The target was adenine phosphoribosyltransferase from Pseudomonas aeruginosa.

Target sequence: MIFDEFTLKSQIRAVPDFPKPGVVFRDITPLFQSPRALRMTVDSFVQRYIEADFSHIGAMDARGFLIGSAVAYALNKPLVLFRKQGKLPADVLAEGYQTEYGEAFLEVHADSLCEGDSVLIFDDLIATGGTLLAAASLVRRLGARVFEAAAIIDLPELGGSTRLQDAGISTFSLTAFALDER

Starting minibinder: GLKLDSKDDRQFAANIEDSLASFTDEELEEFIKERKENIEEAKKKNLLLPSQYEMMDFTYDVAEAVLKRRRQ

All structures and binding outcomes described here were computed, and none was measured.

Round 1 tested S19F in the binder's first helix, where serine lay against target F6. For binding to the target, the substitution was predicted to be harmful. The phenylalanine kept F6 and also reached target K9 and S10, but wider contact need not mean better fit, and the ring was probably too bulky here. The starting design remained the baseline.

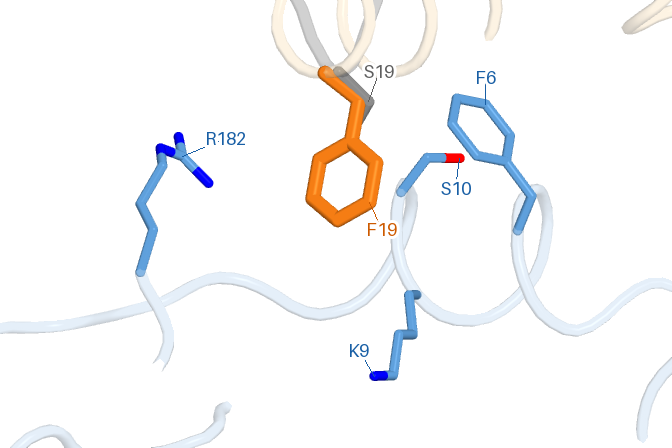
S19F near target F6, K9, S10 and R182, with the old side chain gray, the new one orange and target residues blue. In every panel, a dashed line is a polar contact in that particular model; only those that persist from model to model count as bonds in the text.

Round 2 made F58Y in the third helix, where phenylalanine packed against target R36. The model expected binding to fall. The tyrosine found no stable partner on the target. An aromatic ring can lie favorably along an arginine, but the added hydroxyl may have been hard to accommodate. The baseline stood.

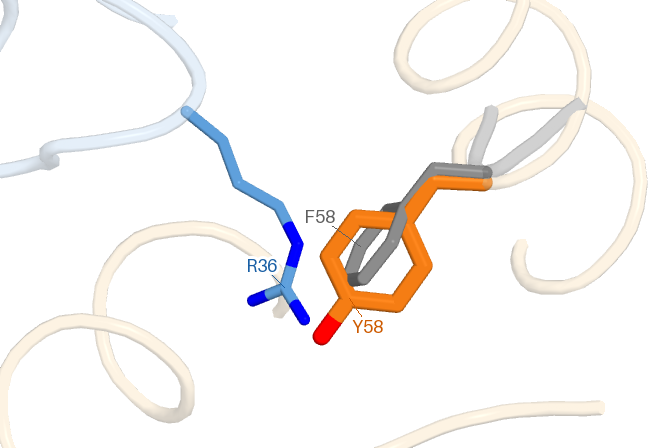
F58Y beside target R36.

Round 3 combined I16V+F31L+L49F. Binder I16 grazed target F6, S10 and Q11; F31, in the second helix, packed on F6; and the loop residue L49 rested on target D43 and Q47. The complex was predicted to form less readily. Both V16 and L31 touched F6, and F49 added target V46, but binder E54 lost its salt bridge to target R36. No single substitution could be blamed, and none was kept.

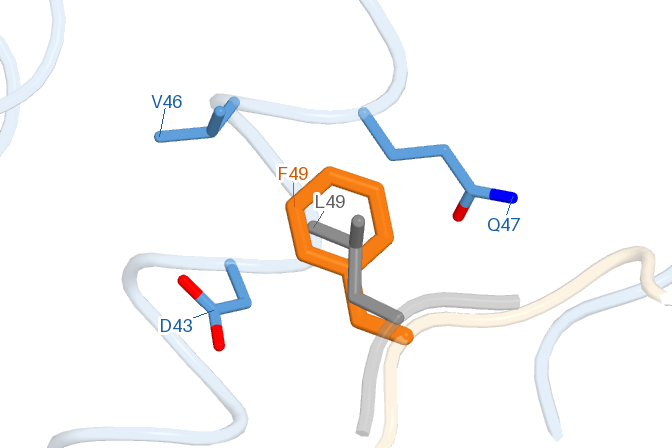
L49F with target D43, V46 and Q47.

Round 4 paired F31Q+L49F, again changing the residues against target F6 and against D43 and Q47. The pair was predicted to be very harmful and was dropped. F49 again reached target V46, while Q31 only brushed F6 and binder S19 lost hold of it. A polar amide was plausibly a poor partner for that ring, although its effect was not isolated.

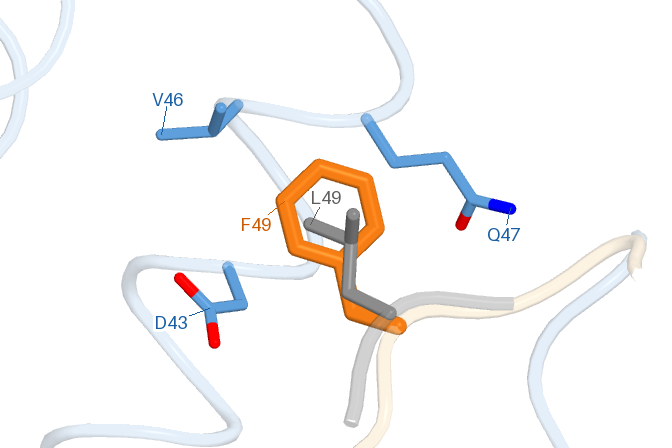
L49F alongside target D43, V46 and Q47.

Round 5 introduced F23H+F31Y+E54L. Both phenylalanines, F23 in a loop and F31, packed on target F6, and E54 paired with target R36. The model expected binding to fall sharply, and the baseline stayed. The binder could not be placed reliably, so new contacts could not be read. Adding polarity around F6 and removing the charge facing R36 could each have contributed.

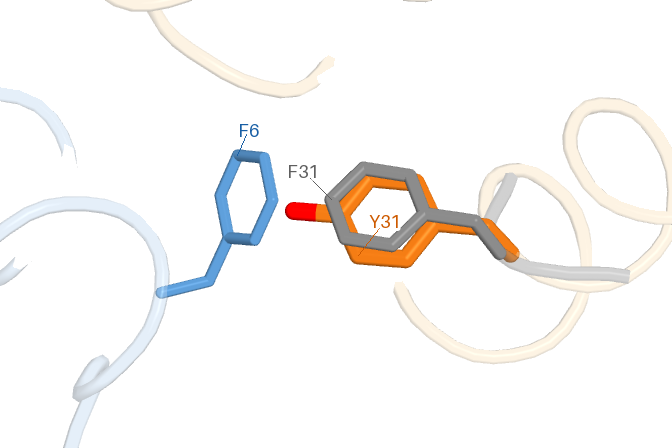
F31Y and target F6.

Round 6 tried F23K+F31L, replacing the same two rings around target F6. The modelled complex formed much less readily. L31 still packed there, but K23 made only glancing contact. Trading aromatic side chains for a charged one and a smaller one probably weakened this hydrophobic cluster. Neither was retained.

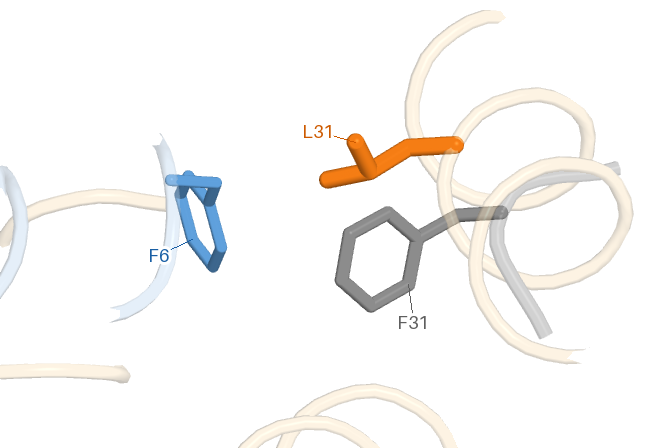
F31L next to target F6.

Round 7 made M55A in the third helix, where methionine packed on target R36 and M40. For binding, this was predicted to be beneficial. Alanine kept both contacts, while binder F12 and E54 gained packing on R36 and binder Q52 on target D43, although some contacts elsewhere were lost. A smaller side chain that favors helices may have let its neighbors settle closer. M55A entered the baseline.

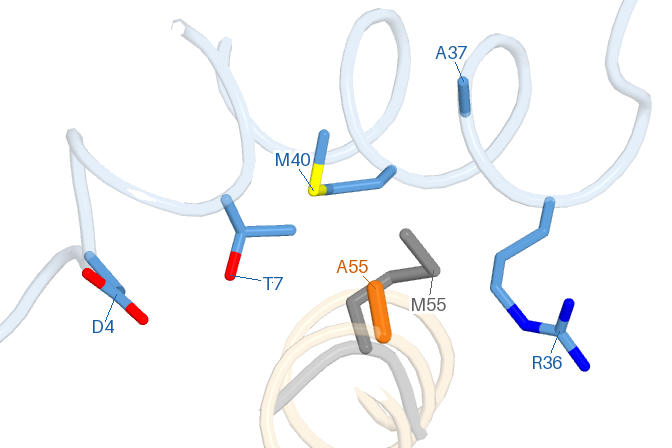
M55A among target D4, T7, R36, A37 and M40.

Round 8 tested R35T+F58E. Binder R35, in the second helix, formed a salt bridge with target D4, and F58 packed on target R36. The model expected binding to fall. T35 had no lasting target contact, E58 scarcely reached R36, and binder D9 lost its salt bridge to that arginine. The new acid apparently did not make up for the lost charge pairs and ring, so the baseline stood.

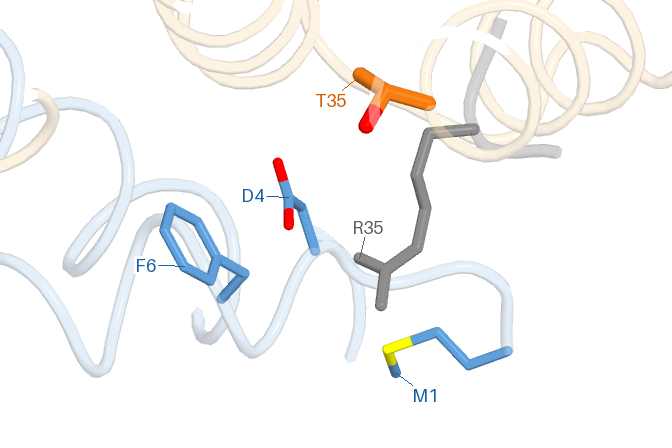
R35T near target M1, D4 and F6.

Round 9 combined S19Y+L49I. In this baseline, S19 touched target F6 and S10, and L49 touched target D43, V46 and Q47. The complex was predicted to form far less readily. Y19 spread onto target K9, as phenylalanine had, and I49 lost V46. Crowding at 19 or the altered branching at 49 might have been responsible, and both were discarded.

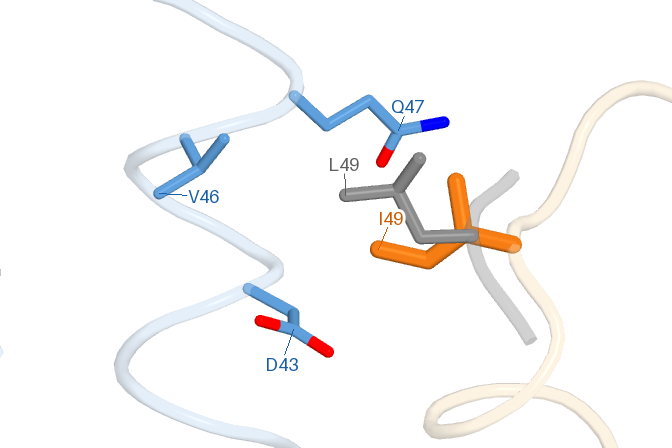
L49I with target D43, V46 and Q47.

Round 10 paired F31L+F58Y, changing the rings against target F6 and R36, respectively. The pair was predicted to be strongly harmful and was not kept. Both new residues still packed on those partners, so the contacts did not explain the result. Nor could detachment from R36 be the whole explanation for tyrosine's poor showing at 58.

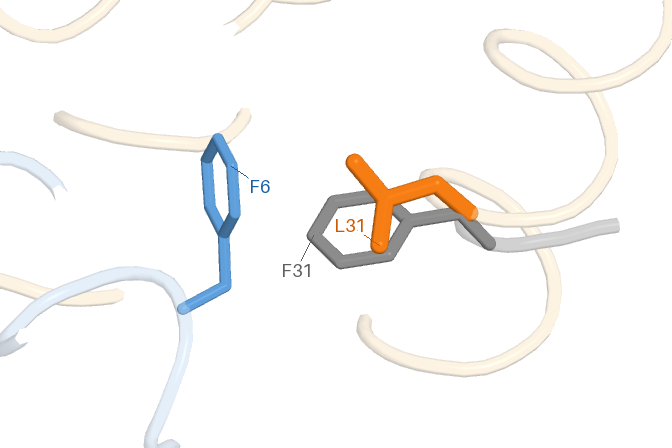
F31L against target F6.

Round 11 made S19A+E54D. Serine lay against target F6 and S10, while glutamate both packed on target R36 and formed a salt bridge with it. The model expected binding to rise. A19 kept both contacts, and the shorter D54 kept the salt bridge without the packing. Alanine's small, nonpolar side chain may have suited a tight spot beside F6, consistent with the earlier results for large rings, but the credit could not be divided. Both joined the baseline.

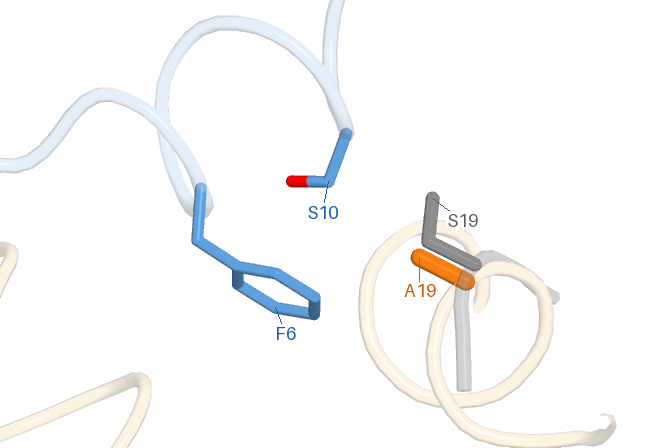
S19A with target F6 and S10.

Round 12 tried N15Y+S51L. Binder N15, in the first helix, packed on and hydrogen-bonded to target Q11. Binder S51, in the third, packed on target R39 and hydrogen-bonded to its backbone and to target D43. The modelled complex formed much less readily. Y15 left Q11 for a hydrogen bond to target R13 and packing on P30, while L51 kept only the R39 packing. Losing well-placed hydrogen bonds probably outweighed the new contacts, and the baseline was unchanged.

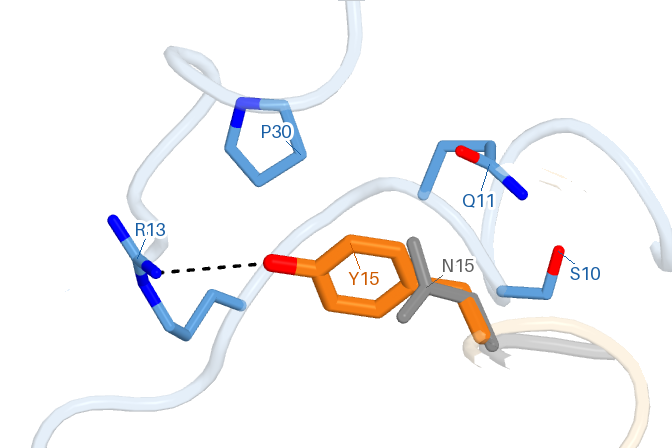
N15Y among target S10, Q11, R13 and P30.

Round 13 introduced N38K+L49M+Q52N. Binder N38, in the second helix, grazed target I2, and L49 packed on target D43, V46 and Q47. Binder Q52, in the third helix, packed on D43 and hydrogen-bonded to target S44 and Q47. For binding, the set was predicted to be beneficial. K38 packed on target F3 and hydrogen-bonded to its backbone, and binder A42, L48 and M56 also closed around F3. M49 kept leucine's partners, while N52 held S44 and bonded to the backbone of target M40. Enclosing another target ring was a plausible source of the gain, though no substitution was isolated. All three were carried forward.

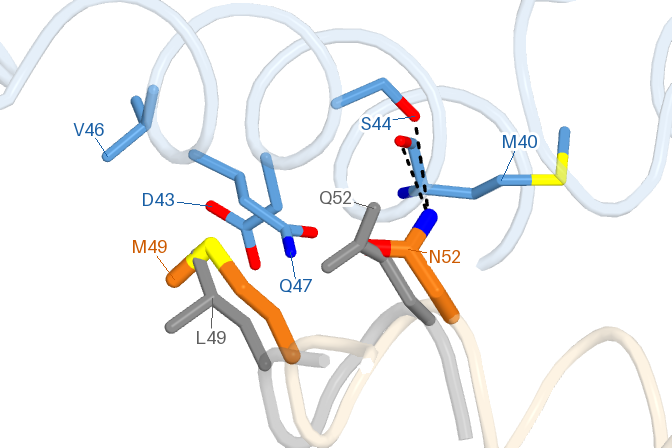
Q52N and L49M with target M40, D43, S44, V46 and Q47.

Round 14 tested F31L alone, replacing the ring that packed on target F6. The model expected binding to fall steeply. Leucine still touched F6, but binder K38 lost its hydrogen bond to target F3 and binder F12 its packing on target T7. Hydrophobicity alone seemed insufficient, and phenylalanine's size and flat shape may have supported the surrounding interface. F31 stayed in the baseline.

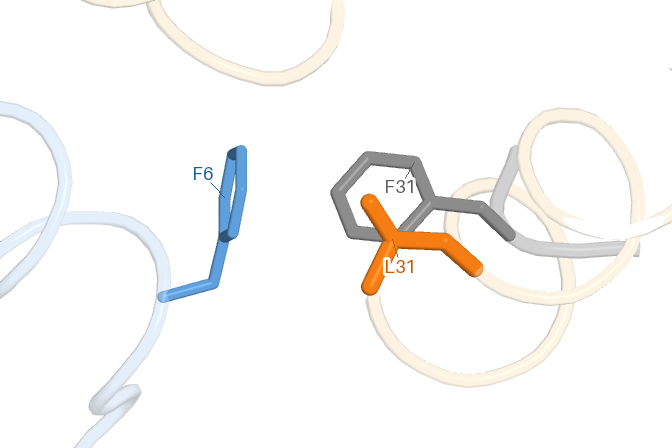
F31L beside target F6.

Round 15 combined K38L+F58Y. The lysine held target F3 through packing and a backbone hydrogen bond, and F58 lay on target R36. The complex was predicted to form far less readily. Y58 stayed on R36, but L38, with no side-chain hydrogen-bond donor, packed on target I2 instead, and binder A42 and L48 lost F3. Releasing F3 probably hurt, although F58Y had already been unfavorable alone. Neither was kept.

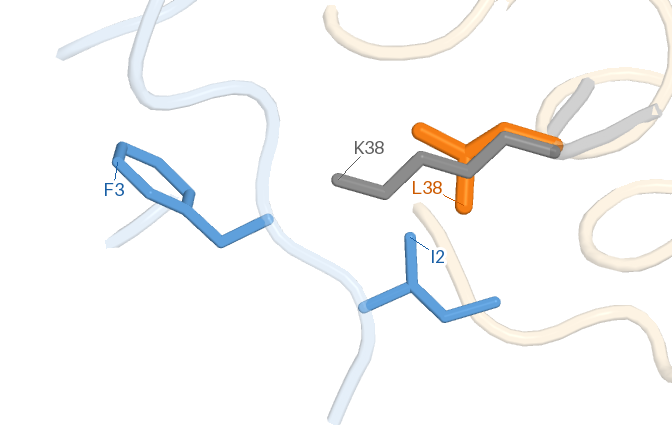
K38L near target I2 and F3.

Round 16 made A19Y+S51E+N52W. Binder A19 touched target F6 and S10, S51 packed on and hydrogen-bonded to target R39 and D43, and N52 bonded to target M40 and S44. The set was predicted to be very harmful. Y19 again reached target K9, and E51 placed a negative charge beside D43. W52 packed on target F3, M40 and S44 without the former hydrogen bonds, while binder K38 and A42 lost F3. Repulsion and crowding were both likely costs, and the baseline stood.

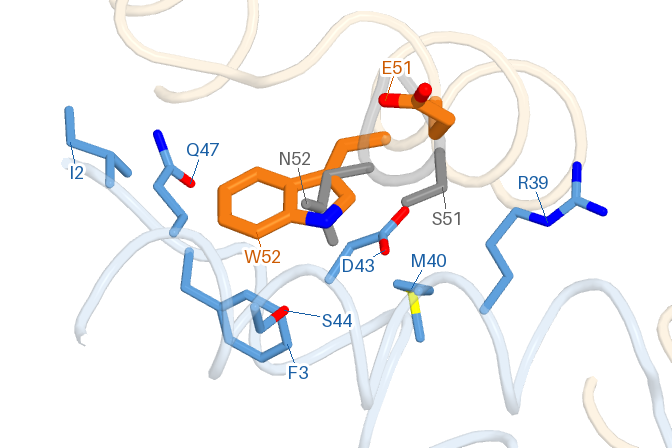
N52W and S51E among target I2, F3, R39, M40, D43, S44 and Q47.

Round 17 tested D8W+L47W+F58E. Binder D8, in the first helix, packed on target P35; the loop residue L47 made a backbone hydrogen bond with target Q47; and F58 packed on target R36. The model expected binding to fall sharply. W8 added target Q33, and W47 kept its bond and added target M1, but E58 had no persistent contact and binder K38 and A42 lost target F3. The extra peripheral packing apparently could not offset those losses, and the set was dropped.

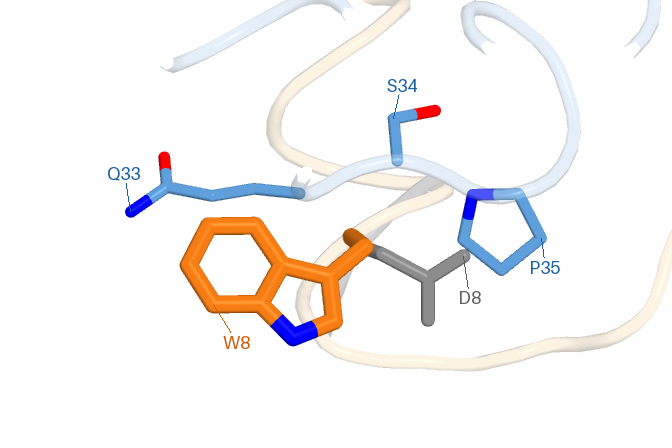
D8W with target Q33, S34 and P35.

The best design was the baseline from round 13, carrying S19A+N38K+L49M+Q52N+E54D+M55A. It was predicted to bind far better than the start, with a confidently modelled interface.

Final minibinder: GLKLDSKDDRQFAANIEDALASFTDEELEEFIKERKEKIEEAKKKNLLMPSNYDAMDFTYDVAEAVLKRRRQ

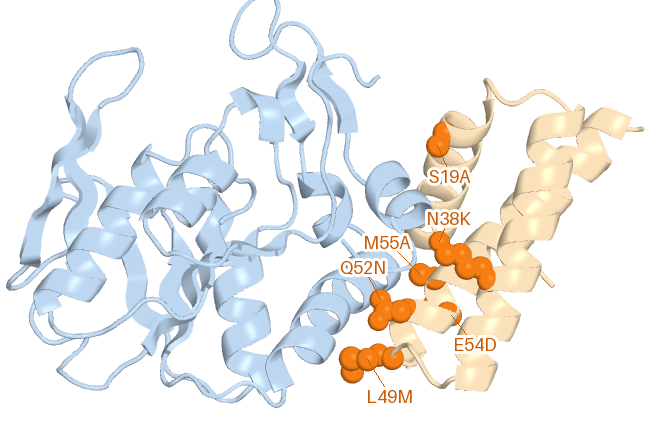
The whole final complex, with the target pale blue, the binder pale orange and side chains that differ from the start as orange spheres.

The predictions favored a binder that enclosed target F6 and F3. Around F6, that meant phenylalanine at binder 31, supported by L20, T59 and a small residue at 19. Around F3, it meant lysine at binder 38, with A42, L48 and M56. Target R36 was best served by phenylalanine at binder 58 and acids at 9 and 54, with alanine nearby at 55 against target M40. Binder F12 and N15 held target Q11, and binder R35 paired with target D4. Along target R39 to Q47, the preferred design used short hydrogen-bonding side chains at binder 51 and 52, beside a flexible hydrophobic M49.

The predictions argued against large rings at binder 19 and against replacing F31 or F58, even conservatively. On evidence from combined substitutions only, they also discouraged charged or polar residues at 23, an acid facing target D43, and exchanging the hydrogen bonds at 15, 38, 51 or 52 for hydrophobic bulk.